The target is a flavodoxin-like domain-containing protein from Thiotrichales.

Target sequence: MKLKILVIYASRAGSTQGVAQAIAEELVKRGVTVDMRFILDVKDVSTYHAVIIGSAIRSGRWLPEAIKFVKIHQRQLRKRPVAYFAVGITLYDNRQESRDKILAALKPVCDWVEPVDIGLFAGAMRSRRLKFLGRLLIKFLRVPEGDYRDFPAIRAWAEQLLTKIQLLIKE

Starting binder sequence: NIFQDFAKTKAGAFELYDLLLGVEDQYVRDKYGPNANYLPNREELYNFTPEDAAEIMRRLEAEVRRRAQ

Structure prediction before any mutation:
């Protein structure tokens, strides 16, 4: 196995972990050695040929631990291809306005380490994971529950990303 | 009612829920410390009491009012 890729995720409720899993599975299917790690368990990226970093979106932003991770590790991340992904329920309809807001929020992270690609994916909203507050809010606001994740699109993104990474590494 | 105005569209409703998630995260950090979101059992910290819920909703309302202006 020649190519080794790290997939890092920051999550609160698990929908982002599922996206990271789908990406990792697609890469493994194509012969890549993949480590998939929760972001707080990662101390060193220097042994990987490429790094994929994803986070849930809350209040329109990546989680603080994902932002901090890129800032802290930026020198090592700059030495290899890096990609980002974001998972948020405001992306449920894939509108350009929603995508532009998230991309603008990611700009400072991109200024530290320019990614080869950014994946923007809808998340999931499930009533069983909502606490009493969330259920009241949904009831009054008619927010439709559901899993809005588009796994075919996520896997296609991972496939196209792998092609970009392979070209940049030049074995 | 302020929530109804903010979320009168489907997009606004999803945005309001996204804001609630962020307010909850910050509340947990305020109550249990800056590293609380990193704990192995962090989801248990989101089992809010009625008192927690009242403060979270107050913070959400304040955020919505700020954005509405």
């Amino acid at each position: 196995m020649k190519l080794k890729i790290l997939v890092i995720y920051a999550s609160r409720a698990g929908s982002t972990q599922g996206v990271a899993q789908a990406i990792a599975e697609e890469l493994v299917k194509r012969g890549v050695t993949v480590d998939m790690r929760f972001i707080l368990d990662v101390k060193d990226v220097s042994t990987y040929h490429a790094v994929i970093i994803g986070s849930a979106i809350r209040s329109g932003r990546w989680l603080p631990e994902a932002i901090k991770f890129v800032k802290i590790h930026q020198r090592q991340l700059r030495k290899r291809p890096v990609a980002y992904f974001a998972v948020g329920i405001t992306l449920y309809d894939n509108r350009q306005e929603s995508r532009d807001k998230i991309l603008a929020a990611l700009k400072p992270v991109c200024d530290w380490v320019e990614p080869v690609d950014i994946g923007l994916f809808a998340g999931a909203m499930r009533s069983r994971r909502l606490k009493f507050l969330g259920r009241l809010l949904i009831k009054f606001l008619r927010v439709p529950e559901g899993d809005y994740r588009d796994f075919p699109a996520i896997r296609a993104w991972a496939e196209q990303l792998l092609t970009k990474i392979q070209l940049l590494i030049k074995e | 009612n302020i929530f109804q105005d903010f979320a009168k569209t489907k997009a606004g409703a999803f945005e309001l829920y996204d804001l609630l998630l962020g307010v909850e995260d910050q509340y947990v950090r305020d109550k249990y410390g800056p590293n609380a979101n990193y704990l192995p059992n962090r989801e248990e910290l989101y089992n809010f009491t009625p008192e927690d819920a009242a403060e979270i909703m107050r913070r959400l309302e304040a955020e919505v009012r700020r954005r509405a202006q």

Every structure and binding effect described here is computed, not measured.

The first mutant puts arginine in place of the binder's Leu16 and phenylalanine in place of Leu21, and it ranks lower than the starting design, our baseline. Leu16 lies against the target's Leu137 and Leu141, whereas arginine leaves both to hydrogen-bond with the backbone of target Phe140. Phe21 keeps target Arg58 and adds Arg128, but the binder shifts. Losing the leucine-to-leucine packing is a plausible cost.

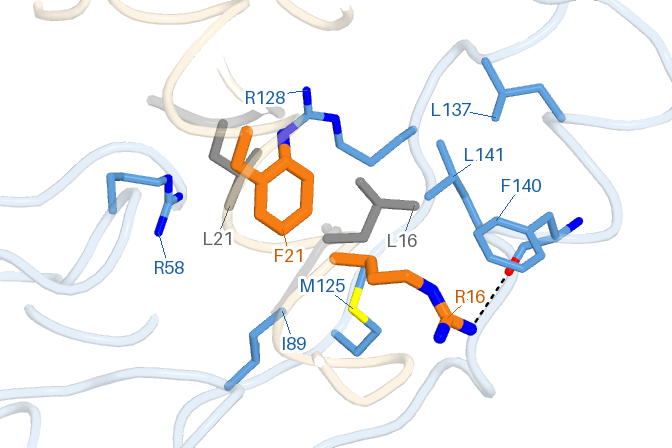
Arginine in place of Leu16 and phenylalanine in place of Leu21 near target Leu137, Phe140, Leu141 and Arg58, with old side chains gray, new ones orange and target residues blue. These views use one predicted model apiece and draw its polar contacts as dashes; a bond that most other predictions lack is treated as absent in the text.

Glutamine in place of Ala11, with glutamate in place of Asp18, is predicted to be harmful. Gln11 gains hydrogen bonds to the target's Thr90 and Ser98. However, the Asp18 side chain bonds to the backbone of target Ser59 and Gly60, and glutamate, one carbon longer, bonds to Thr90 instead. That loop may need the shorter reach.

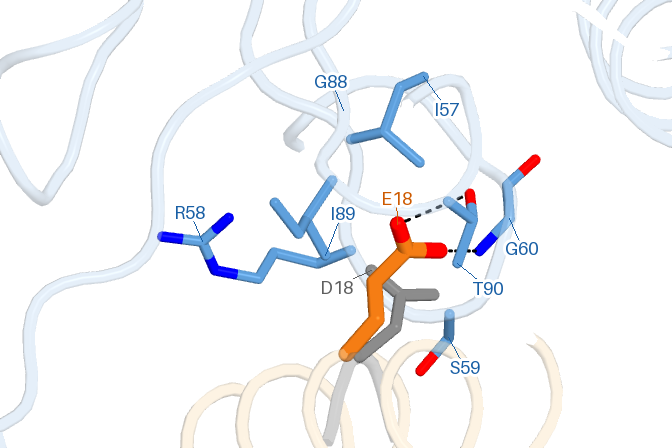
Glutamate in place of Asp18, beside target Ser59, Gly60 and Thr90.

With phenylalanine in place of Tyr17 and tyrosine in place of Asp18, the design ranks far lower. No reliable bound arrangement emerges, so only the old contacts can guide us. Tyr17 rests on the target's Met125 and Leu130, and a bulky ring at 18 probably cannot reproduce aspartate's bonds to the loop.

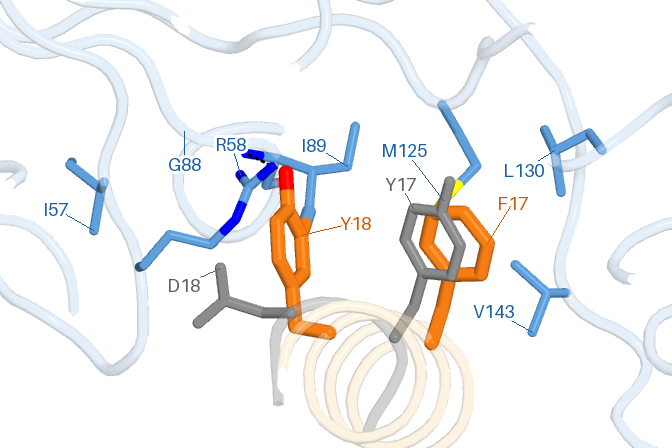
Phenylalanine in place of Tyr17 and tyrosine in place of Asp18, near target Arg58, Met125 and Leu130.

Phenylalanine in place of Leu20 and tryptophan in place of Ala53 are together predicted to strengthen binding. Each keeps its partner on a target helix, Leu137 for position 20 and Leu133 for position 53. Larger side chains may cover this greasy surface more fully, though neither can take sole credit. Both swaps enter the baseline.

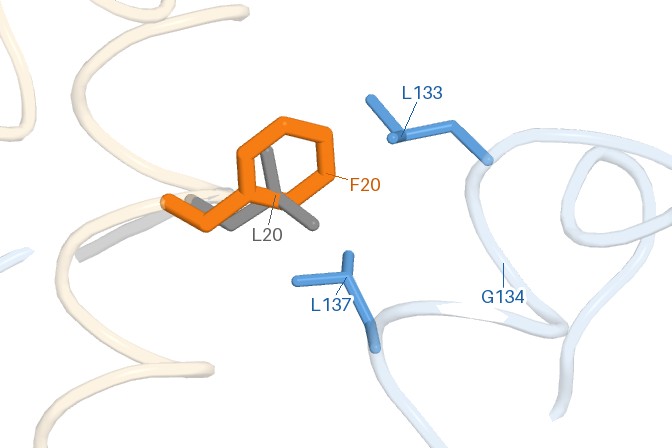
Phenylalanine in place of Leu20, by target Leu133, Gly134 and Leu137.

Methionine in place of Gln4, paired with valine in place of Phe14, is predicted to be harmless, ranking about level. Position 4 touches the target's Phe140 either way. Valine keeps target Ile89 and Tyr92 and trades Val143 and Tyr148 for Thr90, Met125 and Pro144, suggesting that this pocket accepts more than one nonpolar shape. The baseline stays as it is.

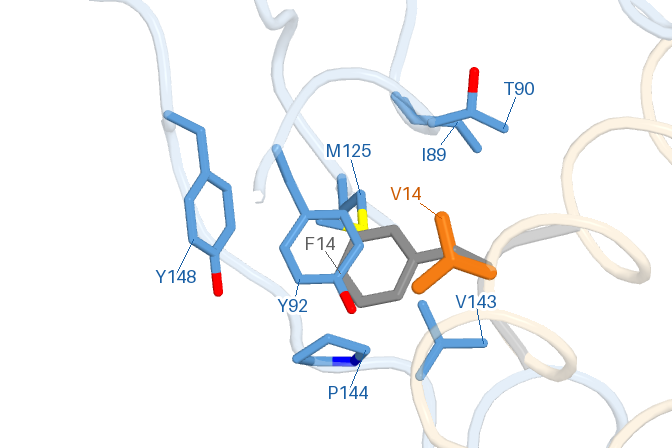
Valine in place of Phe14, among target Ile89, Tyr92, Met125 and Pro144.

A mutant with lysine in place of Gln4 and methionine in place of Leu45 ranks lower. Lysine still meets the target's Phe140, and position 45 has no lasting contact before or after. The binder's Ala11 loses a backbone hydrogen bond to target Tyr92, but the swapped residues offer no clear explanation.

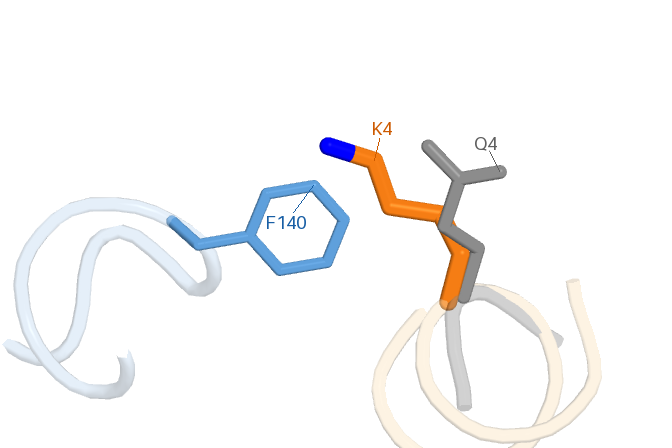
Lysine in place of Gln4, next to target Phe140.

Asparagine in place of Asp18, again with methionine in place of Leu45, is predicted to weaken binding greatly. Asparagine preserves the bonds to the target's Ser59 and Gly60 backbone, while Met45 still finds no steady partner. The missing negative charge, close to target Arg58, may matter, although the methionine could share the blame.

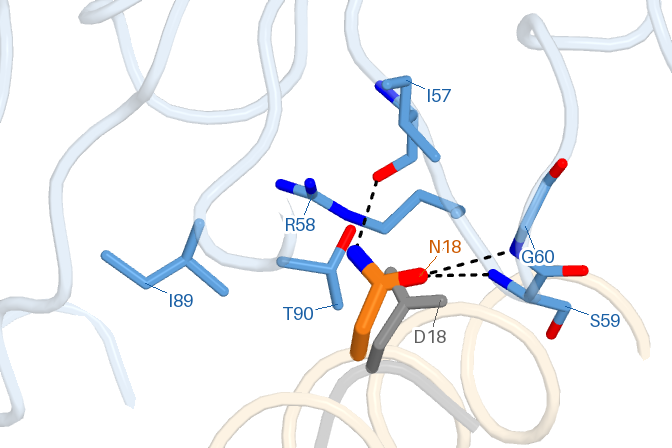
Asparagine in place of Asp18, beside target Arg58, Ser59 and Gly60.

Tryptophan in place of Ala11 and phenylalanine in place of Trp53 make a mutant that ranks lower. Phe53 stays on the target's Leu133. Trp11 reaches target Arg95 and Ser98 but gives up alanine's backbone bond to Tyr92, so a small residue may let the main chain approach more closely.

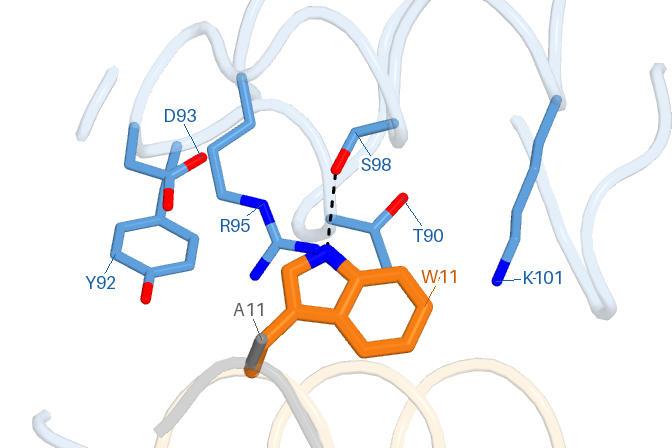
Tryptophan in place of Ala11, near target Tyr92, Arg95 and Ser98.

Leucine in place of Arg29, with aspartate in place of Glu43, is predicted to be harmful. Leucine removes a positive charge near the target's Arg12 but only grazes Pro64, on which arginine rests. Asp43 loses a faint contact with target Arg128, and binder Tyr38 loses its hydrogen bond to target Glu65. The lost contacts may outweigh any relief from repulsion.

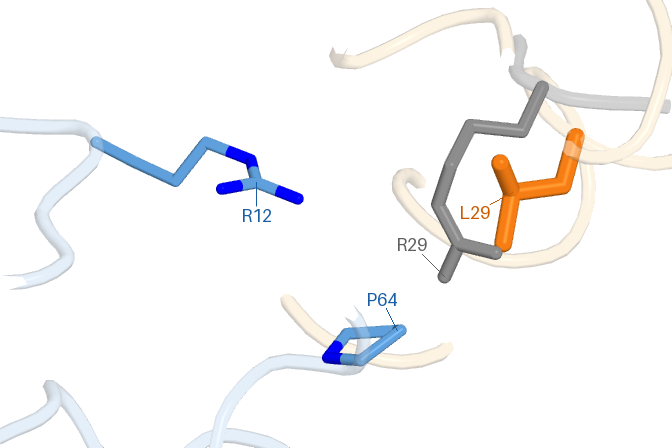
Leucine in place of Arg29, near target Arg12 and Pro64.

The design ranks far lower with histidine in place of Phe14 and asparagine in place of Leu21. Histidine keeps the target's Ile89 and Tyr92 and adds Pro144, but loses Val143 and Tyr148. Asn21 remains against target Arg58. Since valine at 14 loses the same partners without apparent harm, added polarity at one or both sites is the likelier problem.

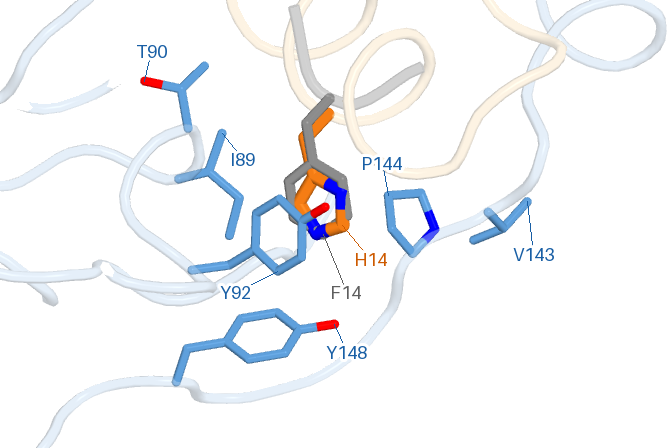
Histidine in place of Phe14, among target Ile89, Tyr92, Val143 and Tyr148.

Serine in place of Gly22 and glutamate in place of Asn37 are predicted to be very harmful, and the binder finds no convincing placement. Gly22 sits just within reach of the target's Arg58 and Ser59, where a side chain might crowd the loop. Asn37 touches target Arg12, which would seem to suit glutamate, so the cause remains uncertain.

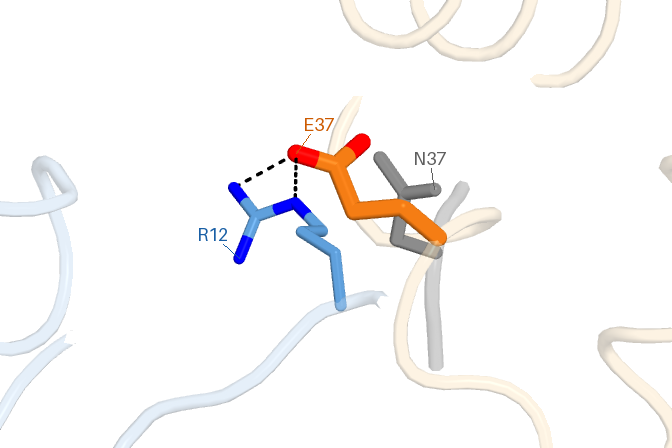
Glutamate in place of Asn37, by target Arg12.

Valine in place of Glu15, together with serine in place of Asp25, ranks lower. Position 15 only brushes the target's Thr90 in either form and drops a marginal contact with Lys101. Serine gives up aspartate's salt bridge to target Arg12, probably the greater loss.

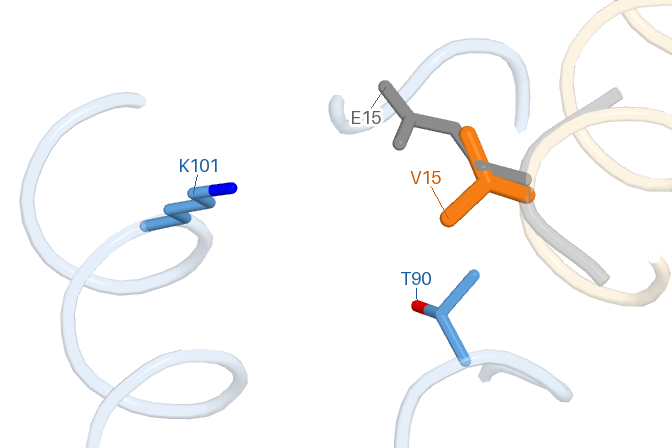
Valine in place of Glu15, near target Thr90 and Lys101.

Tyrosine in place of Lys8 and tryptophan in place of Asn47 are predicted to weaken binding. Neither original residue holds the target steadily, and of the replacements only Trp47 does, at Lys131. Binder Tyr38 meanwhile leaves target Phe38. These contacts do little to explain the drop.

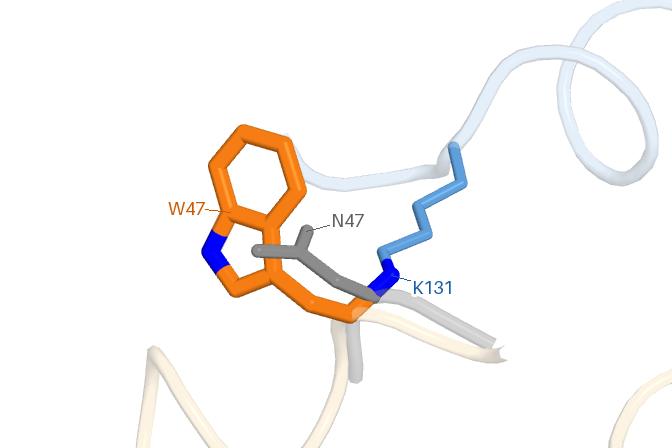
Tryptophan in place of Asn47, beside target Lys131.

Leucine in place of Tyr17, with glutamate in place of Asp25, is predicted to be helpful. Leucine keeps the target's Met125 and Leu130 and exchanges Ile89 for Leu133 and Val143 as the binder shifts. The acid at 25 now pairs with target Arg58 instead of Arg12. A compact hydrophobe and a longer acid may suit the new position together, and both join the baseline.

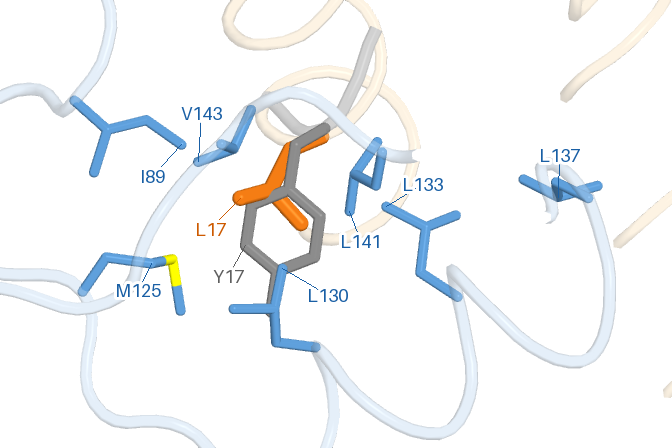
Leucine in place of Tyr17, among target Met125, Leu130, Leu133 and Val143.

A mutant carrying proline in place of Lys10 and tyrosine in place of Phe14 ranks lower. Tyrosine adds hydrogen bonds to the target's Tyr148 and the backbone of Pro144. Proline, however, retains little of lysine's contact with target Tyr92, and the binder shifts. Lacking a backbone NH, proline may also disturb the binder's second helix.

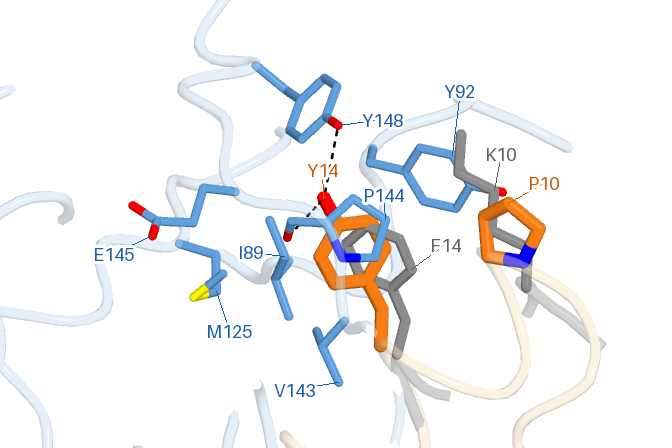
Proline in place of Lys10 and tyrosine in place of Phe14, near target Tyr92, Pro144 and Tyr148.

Tyrosine in place of Phe14, this time with threonine in place of Trp53, ranks higher. Tyr14 makes the same two hydrogen bonds while keeping the ring's nonpolar contacts, and the retained Lys10 also bonds to target Tyr148. Thr53 touches target Leu133, whereas tryptophan had moved to Leu136. The added bonds plausibly help, though threonine may contribute too. This pair is carried into the baseline.

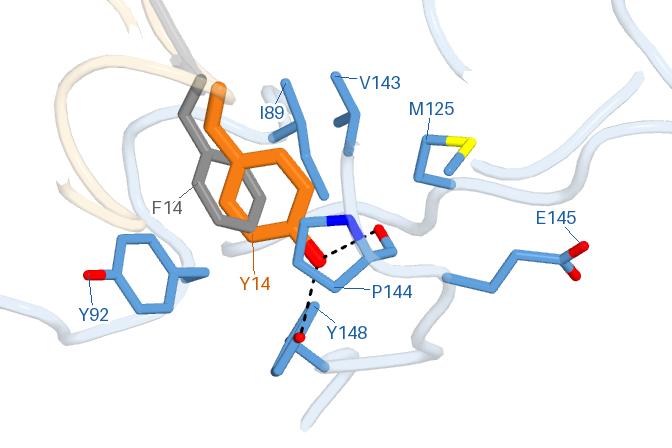
Tyrosine in place of Phe14, among target Ile89, Tyr92, Pro144 and Tyr148.

Asparagine in place of Arg29 and glutamate in place of Arg42 are predicted to weaken binding sharply. Arg29 rests on the target's Pro64, and Arg42 on the target's Arg12 despite their like charges. Neither replacement keeps a steady contact. The arginines' length may be worth more here than a better charge match.

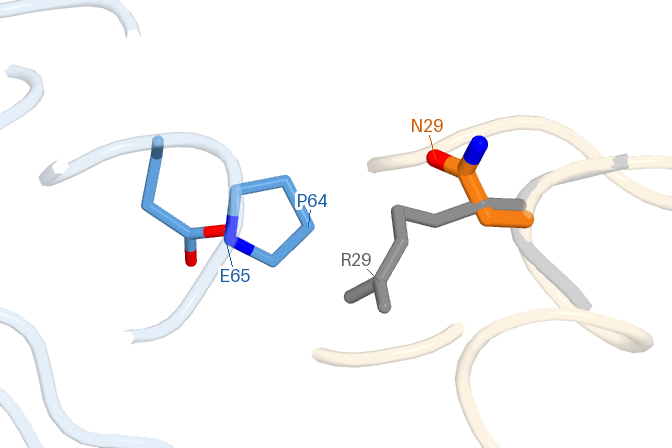
Asparagine in place of Arg29, near target Pro64 and Glu65.

With phenylalanine in place of Leu17 and alanine in place of Ile56, the mutant ranks far lower. Phe17 extends beyond the target's Met125 to neighbors including Leu130, Leu137 and Ile138, but Ala56 nearly loses isoleucine's hold on target Leu133. Binder Phe3, Ala13 and Leu19 also lose contacts. The ring may push the helix out of place, or the alanine may leave a gap.

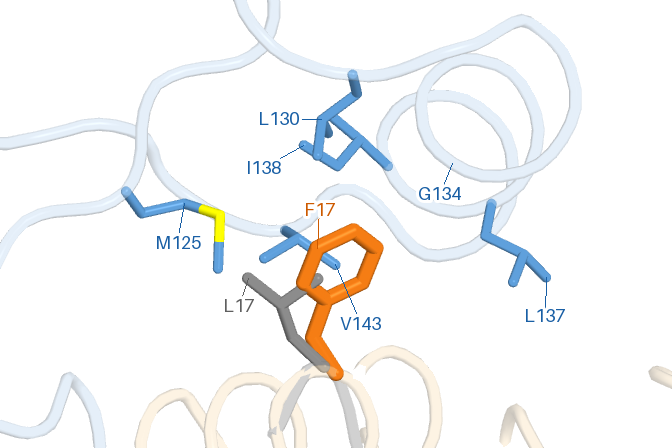
Phenylalanine in place of Leu17, among target Met125, Leu130, Leu137 and Ile138.

Proline in place of Lys10, with phenylalanine in place of Tyr14, is predicted to be harmful. Both residues lose their hydrogen bonds to the target's Tyr148, and position 14 also loses its bond to the Pro144 backbone. Most of the ring's packing survives, which suggests that the polar links, or a proline-free helix, matter.

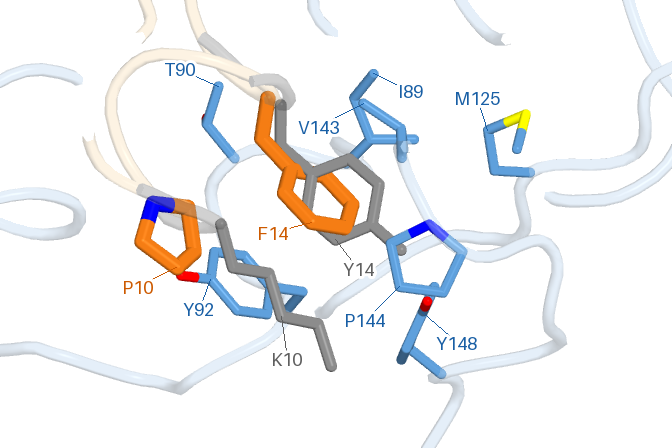
Proline in place of Lys10 and phenylalanine in place of Tyr14, near target Tyr92, Pro144 and Tyr148.

The best design overall differs from the start by Tyr14, Leu17, Phe20, Glu25 and Thr53. It ranks far higher, and its interface is predicted with confidence.

Final binder sequence: NIFQDFAKTKAGAYELLDLFLGVEEQYVRDKYGPNANYLPNREELYNFTPEDTAEIMRRLEAEVRRRAQ

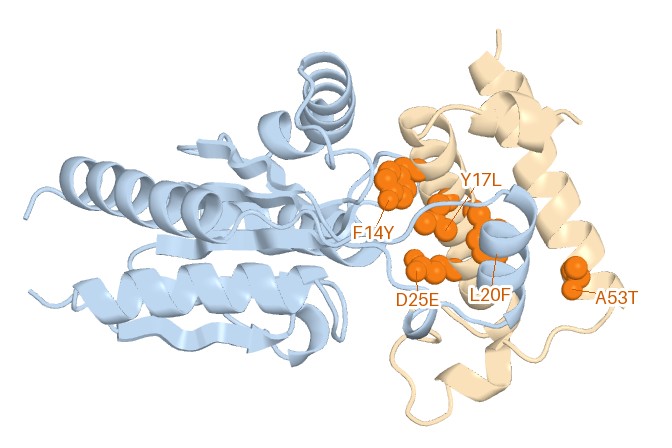
The whole final complex, with the target pale blue, the binder pale orange and the side chains that differ from the start as orange spheres.

The predictions favor an interface carried mainly by the binder's second helix, although every swap was tested with a partner and single-site preferences are therefore inferences. Tyrosine at 14 fills the pocket around target Ile89, Tyr92 and Val143 and, with lysine at 10, bonds to target Tyr148. Aspartate at 18 offers a short, charged side chain to the target's Ser59 and Gly60 loop, and glutamate at 25 pairs with target Arg58.

Nonpolar side chains are favored on the target's greasy surface: leucine at 16 for Leu141, leucine at 17 for Met125, leucine at 21 for Leu130, and phenylalanine at 20 and isoleucine at 56 for Leu133, where threonine suffices at 53. Small residues at 11 and 22 and arginines at 29 and 42 appear worth keeping. The predictions argue against proline at 10, replacing Asp18, removing the acid at 25, and putting arginine at 16, histidine at 14, phenylalanine at 17 or asparagine at 21.